# Mutating a minibinder against a Bacteroidales dienelactone hydrolase family protein

Target sequence: MTYGGNWLTWFLGYDPADAIRKIKCPVMALNGTLDLQVLSKDNLPVIKENLPKNKKSLIKEYDGLNHLFQHCTPANALNYGAIEETISEDVLTDMINWINLIK

Starting binder, 81 residues: VSSSILEEMKLARKAFKKIEKFLKKNIKNKDKKIFVAFTFRDDGKGYRYPLLVAVPDKDDDEVDEILNKLASKNYFAFVVS

Predicted complex (target, then binder):
Amino acid sequence: MTYGGNWLTWFLGYDPADAIRKIKCPVMALNGTLDLQVLSKDNLPVIKENLPKNKKSLIKEYDGLNHLFQHCTPANALNYGAIEETISEDVLTDMINWINLIK
Amino acid sequence: VSSSILEEMKLARKAFKKIEKFLKKNIKNKDKKIFVAFTFRDDGKGYRYPLLVAVPDKDDDEVDEILNKLASKNYFAFVVS
Repeated sequence: MTYGGNWLTWFLGYDPADAIRKIKCPVMALNGTLDLQVLSKDNLPVIKENLPKNKKSLIKEYDGLNHLFQHCTPANALNYGAIEETISEDVLTDMINWINLIK
Repeated sequence: VSSSILEEMKLARKAFKKIEKFLKKNIKNKDKKIFVAFTFRDDGKGYRYPLLVAVPDKDDDEVDEILNKLASKNYFAFVVS
């Protein structure tokens, strides 16, 4: 018995979009506009379309942040090591504020 | 394994640890289950979700199973409870 070239998908158990459709709880999904690994214009619409309706859920795009949510420019968006910021404090603050609103 | 991938993994883990420390310090309701997934890098063809936070109801085994499957080795994930 073989589990061919899709063994990683087998370990995940689901297509990511299919998994999103089953998350019935509140969800916060975040993406930076300068994320060159996961384009927000491609990613966030898929999440929004597939996430079950929940008025507490939040989808937020961060202008000028890369994949690690560092402030950057288009020229250095992939140069994570050259940027001293670990992760934007705005992202951390937004996460806490949202989490603390969920009962 | 290229050295740029290893460096990105270190930086992503550093960001993830900062998220974990910050949330553990500042979450008011410690009885809530908070799932956080921070995607490092997908070497495959699947969708990636850079940062996803979920607040499942307690005792919702179906949602917990889905969230745990999303927390594969290609994701950094933790639960605060």

The binder's strand 2 pairs with the target backbone at Pro26, Met28 and Leu30. Its helix 1 covers a hydrophobic patch around target Leu92, Met95 and Ile96, while helix 2 lies against target Ala19 and Ile23.

All structures and binding outcomes here come from computation, not measurement. Each step mutates the reference, meaning the best binder so far.

## Step 1: Tyr49→Ile, Leu52→Val, Ile66→Gln

Loop residue Tyr49 touches target Ile20 and Ile47, strand residue Leu52 target Val27, and helix residue Ile66 target Ala19 and Lys22. Are these mutations beneficial, detrimental, or neutral?

Prediction: Neutral, so the reference stays. Ile49 and Val52 only graze the target, and Gln66 keeps target Lys22. The lost packing appears dispensable.

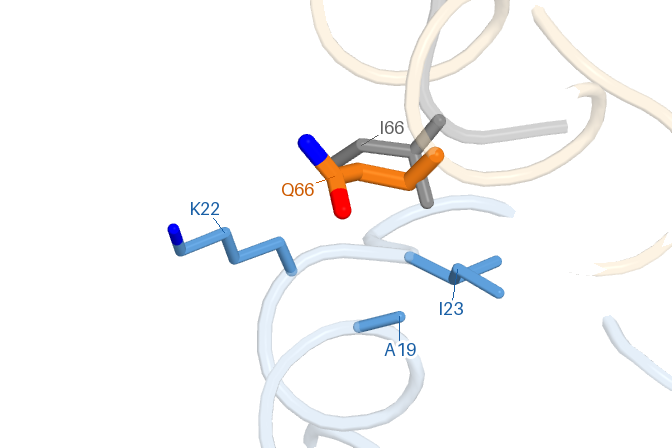
Ile66→Gln near target Ala19, Lys22 and Ile23, with the old side chain gray, the new orange and target residues blue. Here and below, any dashes link polar atoms that lie close in one sampled model; only those that persist from model to model count as bonds in the text.

## Step 2: Ile19→Leu, Asn26→Ser, Leu51→Val

In helix 1, Ile19 contacts target Ile87, Leu92 and Met95, and Asn26 target Ile96 and Asn100. Strand residue Leu51 meets target Leu30, Phe69 and Met95. Is this variant an upgrade?

Prediction: No, a downgrade. Leu19 loses target Ile87, and Ser26 its backbone hydrogen bond to target Asn100. Val51 stays paired but seems too short to reach target Met95.

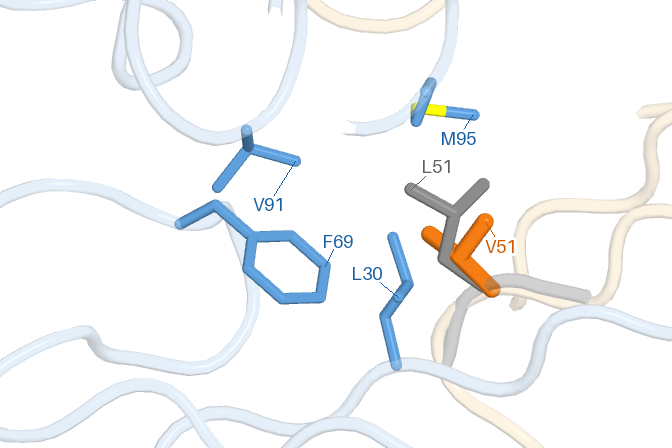
Leu51→Val beside target Leu30, Phe69 and Met95.

## Step 3: Leu11→Ile, Leu51→Val, Leu67→Ala

Helix residues Leu11 and Leu67 touch target Tyr80 and Ile23 respectively, and Leu51 reaches target Met95. Is binding increased, decreased, or unchanged?

Prediction: Decreased. Ile11 keeps its partner, Ala67 has none, and Val51 again misses target Met95. The repeat implicates Val51 without isolating it.

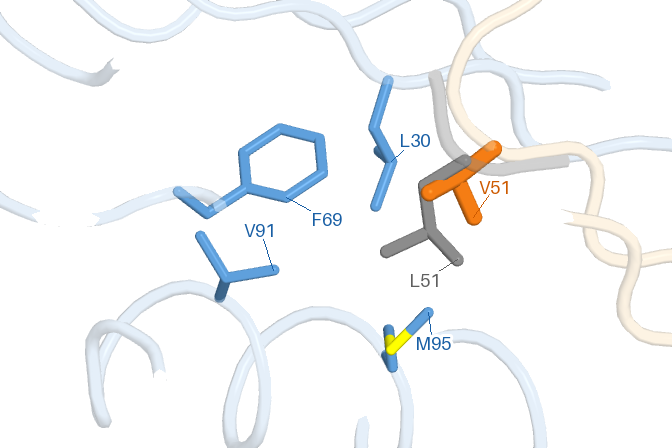
Leu51→Val among target Leu30, Phe69, Val91 and Met95.

## Step 4: Ile34→Ser, Pro50→Gly, Leu52→Phe

Strand residues Ile34 and Leu52 touch target Ile99 and Val27 respectively. Loop residue Pro50 nestles among target Asn31, Val38, His67 and Phe69. Would this variant hurt the binder's grip?

Prediction: Yes, it would greatly weaken binding. No reliable arrangement of the complex emerges, so contacts cannot explain why.

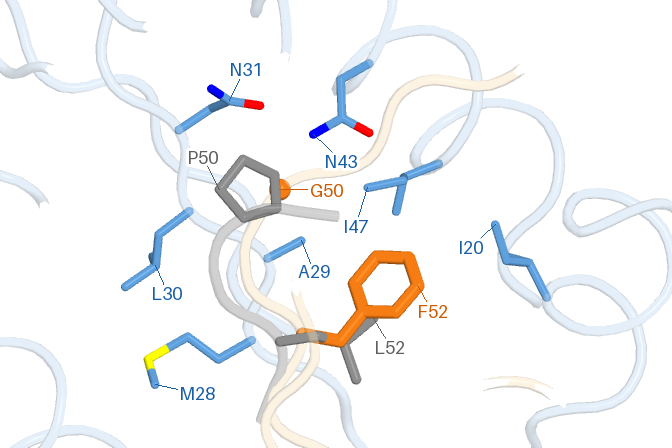
Pro50→Gly and Leu52→Phe near target Met28, Ala29 and Asn31.

## Step 5: Lys28→Glu, Arg48→Gln, Leu67→Phe

Loop residues Lys28 and Arg48 contact target Asn100 and Val38 respectively, and Leu67 target Ile23. Is the effect on affinity enhancing, neutral, or detrimental?

Prediction: Neutral. Glu28 keeps a hydrogen bond to target Asn100, plausibly because it uses the backbone. Gln48 adds a backbone bond to target Asn43, while Phe67 merely brushes target Ile23.

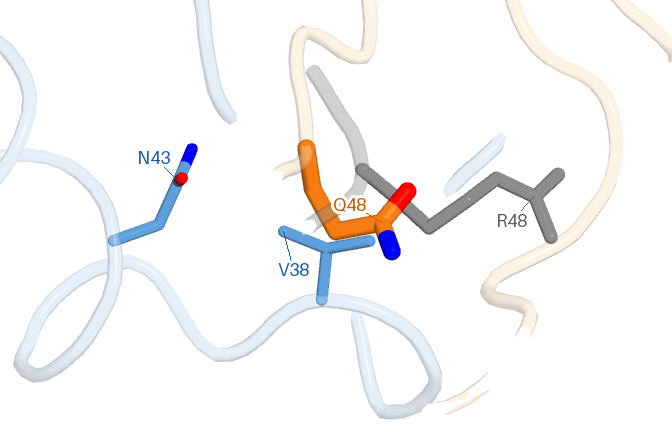
Arg48→Gln beside target Val38 and Asn43.

## Step 6: Ile27→Leu, Thr39→Asn, Pro50→Ser

In the binder's loops, Ile27 touches target Ile99, Thr39's backbone bonds to target His67, and Pro50 sits by target Asn31 and Val38. Which label fits: beneficial, detrimental, or neutral?

Prediction: Neutral. Leu27 switches to target Ile96, Asn39 keeps the bond, and Ser50 retains only target Asn31. Proline's broader packing looks optional.

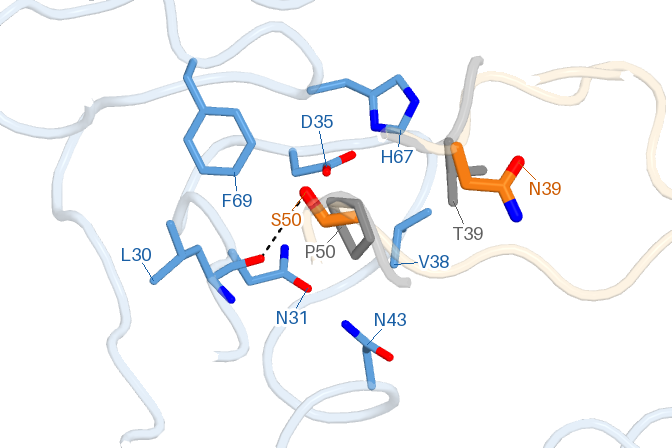
Pro50→Ser and Thr39→Asn near target Asn31, Val38 and His67.

## Step 7: Glu8→Gln, Lys32→Arg, Leu52→Lys

Helix residue Glu8 touches target Tyr80, loop residue Lys32 target Lys103, and Leu52 target Val27. Is this an upgrade?

Prediction: No, a downgrade. The binder docks differently, with Gln8 bonding to target Gln37, Arg32 to the target's C-terminal backbone, and Lys52 touching target Trp10. A charge at binder position 52 may disfavor the original hydrophobic seat.

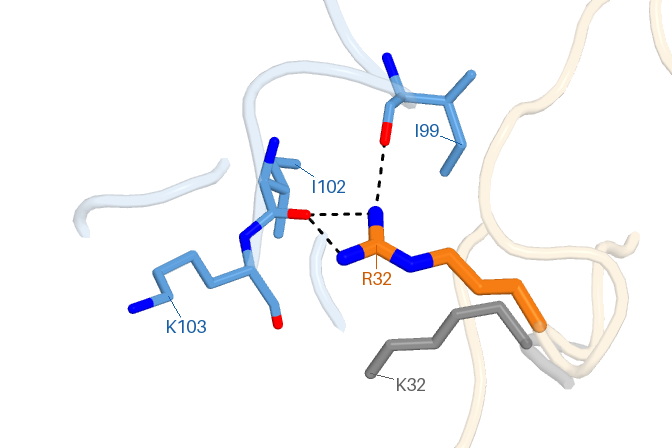
Lys32→Arg beside target Ile99, Ile102 and Lys103.

## Step 8: Lys18→Gly, Leu52→Glu, Val55→Gly

Helix residue Lys18 forms a salt bridge with target Glu89. Leu52 touches target Val27, and Val55, just past strand 2, target Pro26, Trp98 and Ile102. Is binding increased, decreased, or unchanged?

Prediction: Decreased. The binder sits differently, and none of the new residues holds a lasting contact. The glycines probably remove useful packing, while glutamate suits a nonpolar surface poorly.

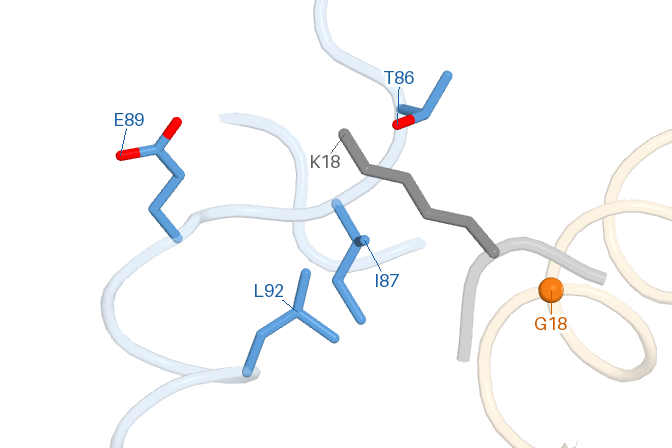
Lys18→Gly near target Thr86, Ile87, Glu89 and Leu92.

## Step 9: Arg48→Phe, Val53→Glu, Ile66→His

Arg48 touches target Val38, and Ile66 target Ala19 and Lys22. Strand residue Val53 pairs with target Met28 and leans against target Trp98 and Ile99. Would this variant hurt the grip?

Prediction: Yes, it would weaken binding. In an altered pose, Phe48 finds target Tyr14, while Glu53 and His66 disengage. Burying glutamate's charge is probably too costly.

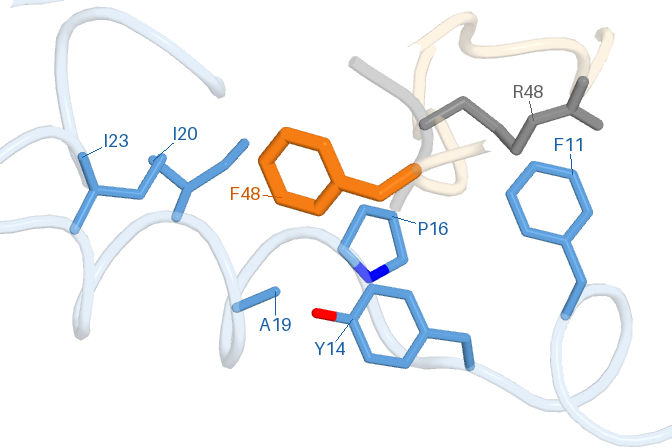
Arg48→Phe near target Tyr14, Pro16 and Ile20, with the old binder overlaid on the new pose.

## Step 10: Ile19→Arg, Tyr47→Lys, Val53→Met

Ile19 contacts target Ile87, Leu92 and Met95, loop residue Tyr47 grazes target Pro16 and Val46, and Val53 meets target Trp98 and Ile99. Is the effect on affinity enhancing, neutral, or detrimental?

Prediction: Strongly detrimental. Lys47 and Met53 gain packing, but Arg19 leaves target Met95 and bonds to target Thr86, and binder Lys18 loses its salt bridge. Arginine likely disrupts the hydrophobic patch.

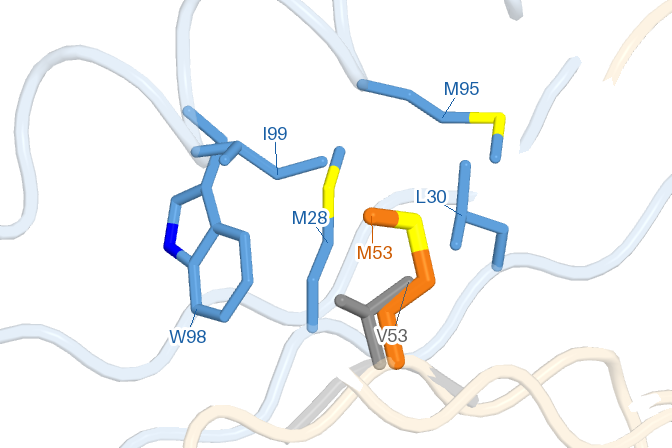
Val53→Met among target Met28, Met95, Trp98 and Ile99.

## Step 11: Ile19→Gln, Arg41→Gly, Ala54→Lys

Ile19 covers that same patch. Loop residue Arg41 skims target Gln37, and strand residue Ala54 target Cys25 through Val27. Are these mutations beneficial, detrimental, or neutral?

Prediction: Strongly detrimental. The binder's placement becomes uncertain, leaving no contacts to interpret. Polarity at binder position 19 is again a suspect.

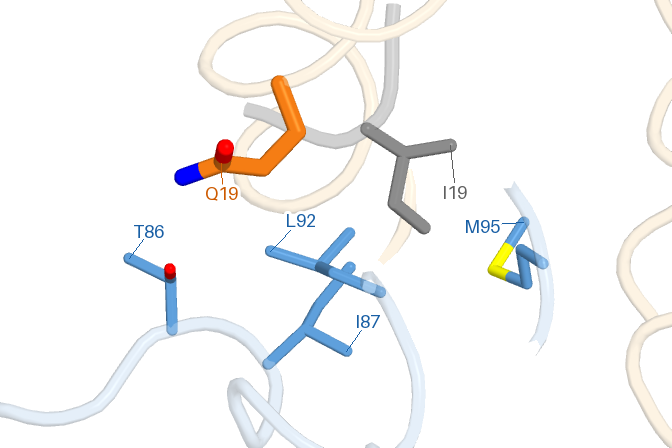
Ile19→Gln near target Ile87, Leu92 and Met95.

## Step 12: Ile19→Leu, Tyr47→His, Lys69→Gln

Ile19 touches target Ile87, Leu92 and Met95. Tyr47 brushes target Pro16 and Val46, and helix residue Lys69 target Tyr14. Is this an upgrade?

Prediction: No, more of a sidegrade. Leu19 keeps target Leu92 and Met95, while His47 and Gln69 lack steady partners. Leucine seems tolerated, pointing to the other mutations in step 2.

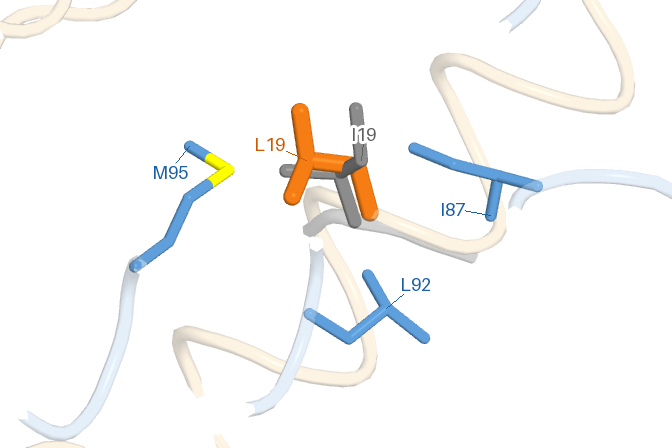
Ile19→Leu beside target Ile87, Leu92 and Met95.

## Step 13: Ala15→Met, Pro50→Ala, Val63→Gln

Ala15 in helix 1 scarcely reaches target Thr86 and Ile87, and Val63 in helix 2 grazes target Lys22, Lys24 and Cys25. Pro50 contacts target Asn31, Val38, His67 and Phe69. Is binding increased, decreased, or unchanged?

Prediction: Increased, and all three mutations enter the reference. Met15 lies against target Leu68, Thr86 and Ile87. Gln63 hydrogen-bonds to the backbone of target Lys22 and Lys24, and Ala50 keeps target Asn31 and Val38. The longer side chains plausibly fill a gap and satisfy exposed backbone groups, though neither is tested alone.

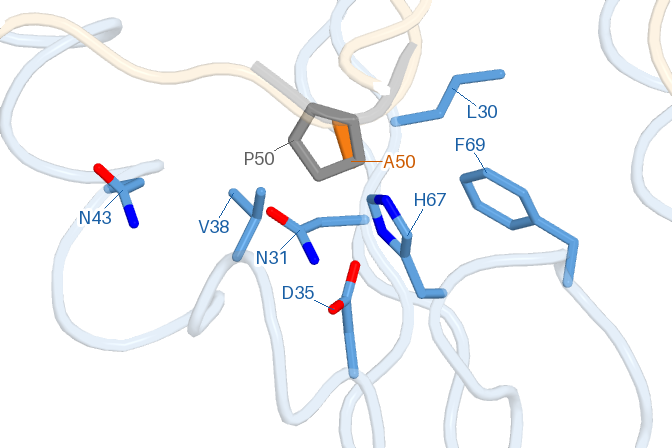
Pro50→Ala among target Asn31, Val38, His67 and Phe69.

## Step 14: Thr39→Asn, Phe40→Pro, Tyr75→Asp

In the binder's loops, Thr39 contacts target Val38 and His67, Phe40's backbone bonds to target Gln37 and His67, and Tyr75 has no steady partner. Would this variant hurt the grip?

Prediction: No, it would improve it, and all three join the reference. Asn39 keeps the backbone bond to target His67, Pro40 loses its bonds, and Asp75 remains unengaged. These contacts do not explain the gain, though proline may stiffen the loop.

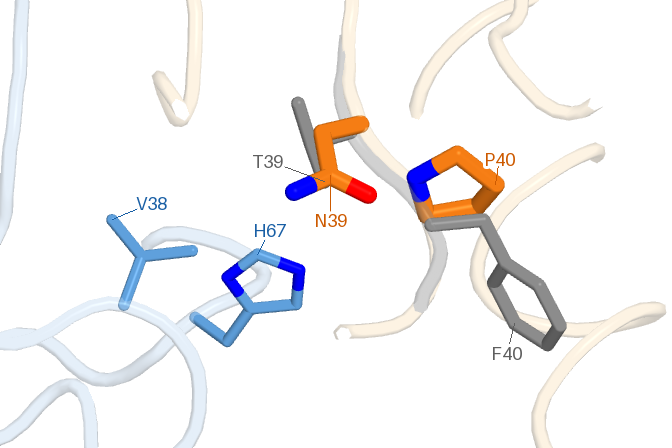
Phe40→Pro and Thr39→Asn beside target Val38 and His67.

## Step 15: Ile27→Gln, Ala54→Trp, Asp57→Tyr

Ile27 touches target Ile96 and Ile99, Ala54 skims target Cys25 through Val27, and loop residue Asp57 lacks a partner. Is the effect on affinity enhancing, neutral, or detrimental?

Prediction: Strongly detrimental. Trp54 reaches target Trp98, but the binder shifts, Gln27 loosens and Gln63 loses its bond to target Lys24. Tyr57 stays unengaged. Tryptophan may crowd the paired strands.

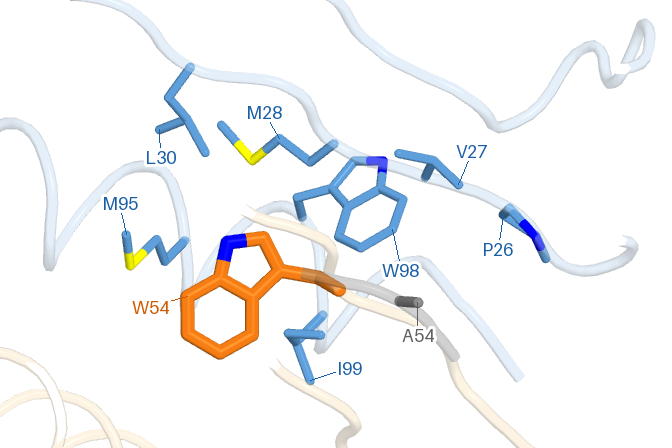
Ala54→Trp near target Pro26, Val27 and Trp98.

## Step 16: Phe22→Tyr, Lys32→Tyr, Ala50→Lys

Helix residue Phe22 touches target Leu92 and Ile96, Lys32 bonds to target Ile102's backbone, and Ala50 meets target Val38. Which label fits: beneficial, detrimental, or neutral?

Prediction: Detrimental. Tyr22 keeps its packing, and Tyr32 loses the bond. Lys50 gains a salt bridge to target Asp35 but may displace its neighbors: binder Asn39 loses its bond to target His67, and Leu51 leaves target Met95.

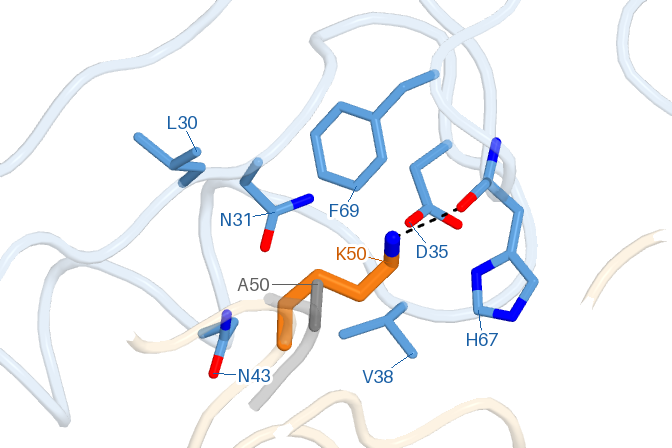
Ala50→Lys near target Asn31, Asp35 and His67.

## Step 17: Ile19→Leu, Asp42→Asn, Ala50→Val

Ile19 contacts target Ile87, Leu92 and Met95, loop residue Asp42 target Gln37, and Ala50 target Val38. Is this an upgrade?

Prediction: No, a sidegrade, so the reference stays. Asn42 hydrogen-bonds to target Gln37, Val50 adds target Asn31, His67 and Phe69, and Leu19 loses target Ile87. Extra loop contacts apparently bring little net benefit.

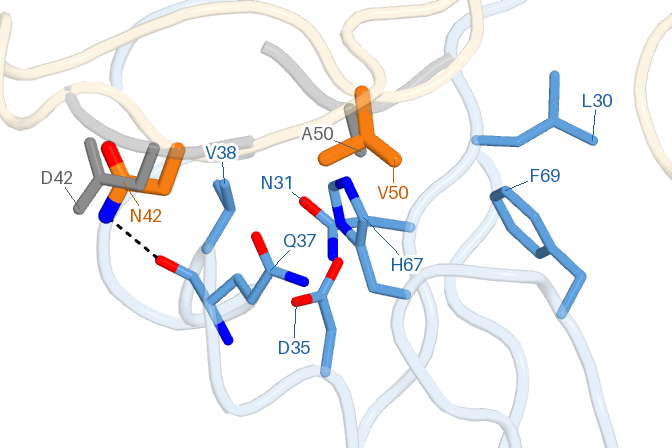
Ala50→Val and Asp42→Asn near target Gln37, Val38 and His67.

## The final design and what the target favors

The best design comes from step 14 and is predicted to bind far better than the start. It carries Ala15→Met, Thr39→Asn, Phe40→Pro, Pro50→Ala, Val63→Gln and Tyr75→Asp.

Final sequence: VSSSILEEMKLARKMFKKIEKFLKKNIKNKDKKIFVAFNPRDDGKGYRYALLVAVPDKDDDEQDEILNKLASKNDFAFVVS

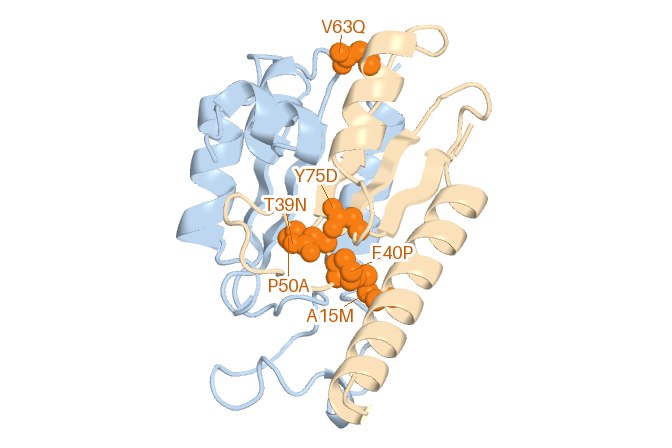
The final complex, with the target pale blue, the binder pale orange and mutated side chains as orange spheres.

Because mutations come in groups, lessons about single positions are inferences. The predictions favor a hydrophobic binder strand paired with the target, with Leu51, leucine or valine at 52, Val53, a small Ala54 and Val55. On helix 1, they favor isoleucine or leucine at 19, nonpolar Met15, Phe22 and Leu23, and Lys18 facing target Glu89. Elsewhere on the binder, they favor a compact side chain at 50, Gln63 bonding to the target backbone, and Asn39, Pro40 and Asp75 as a set.

They disfavor polar residues at binder position 19, charges at 52 or 53, bulk at 54, a shorter side chain at 51, and glycine or lysine at 50. New hydrogen bonds or salt bridges do not appear to compensate for disturbing the hydrophobic center of the interface.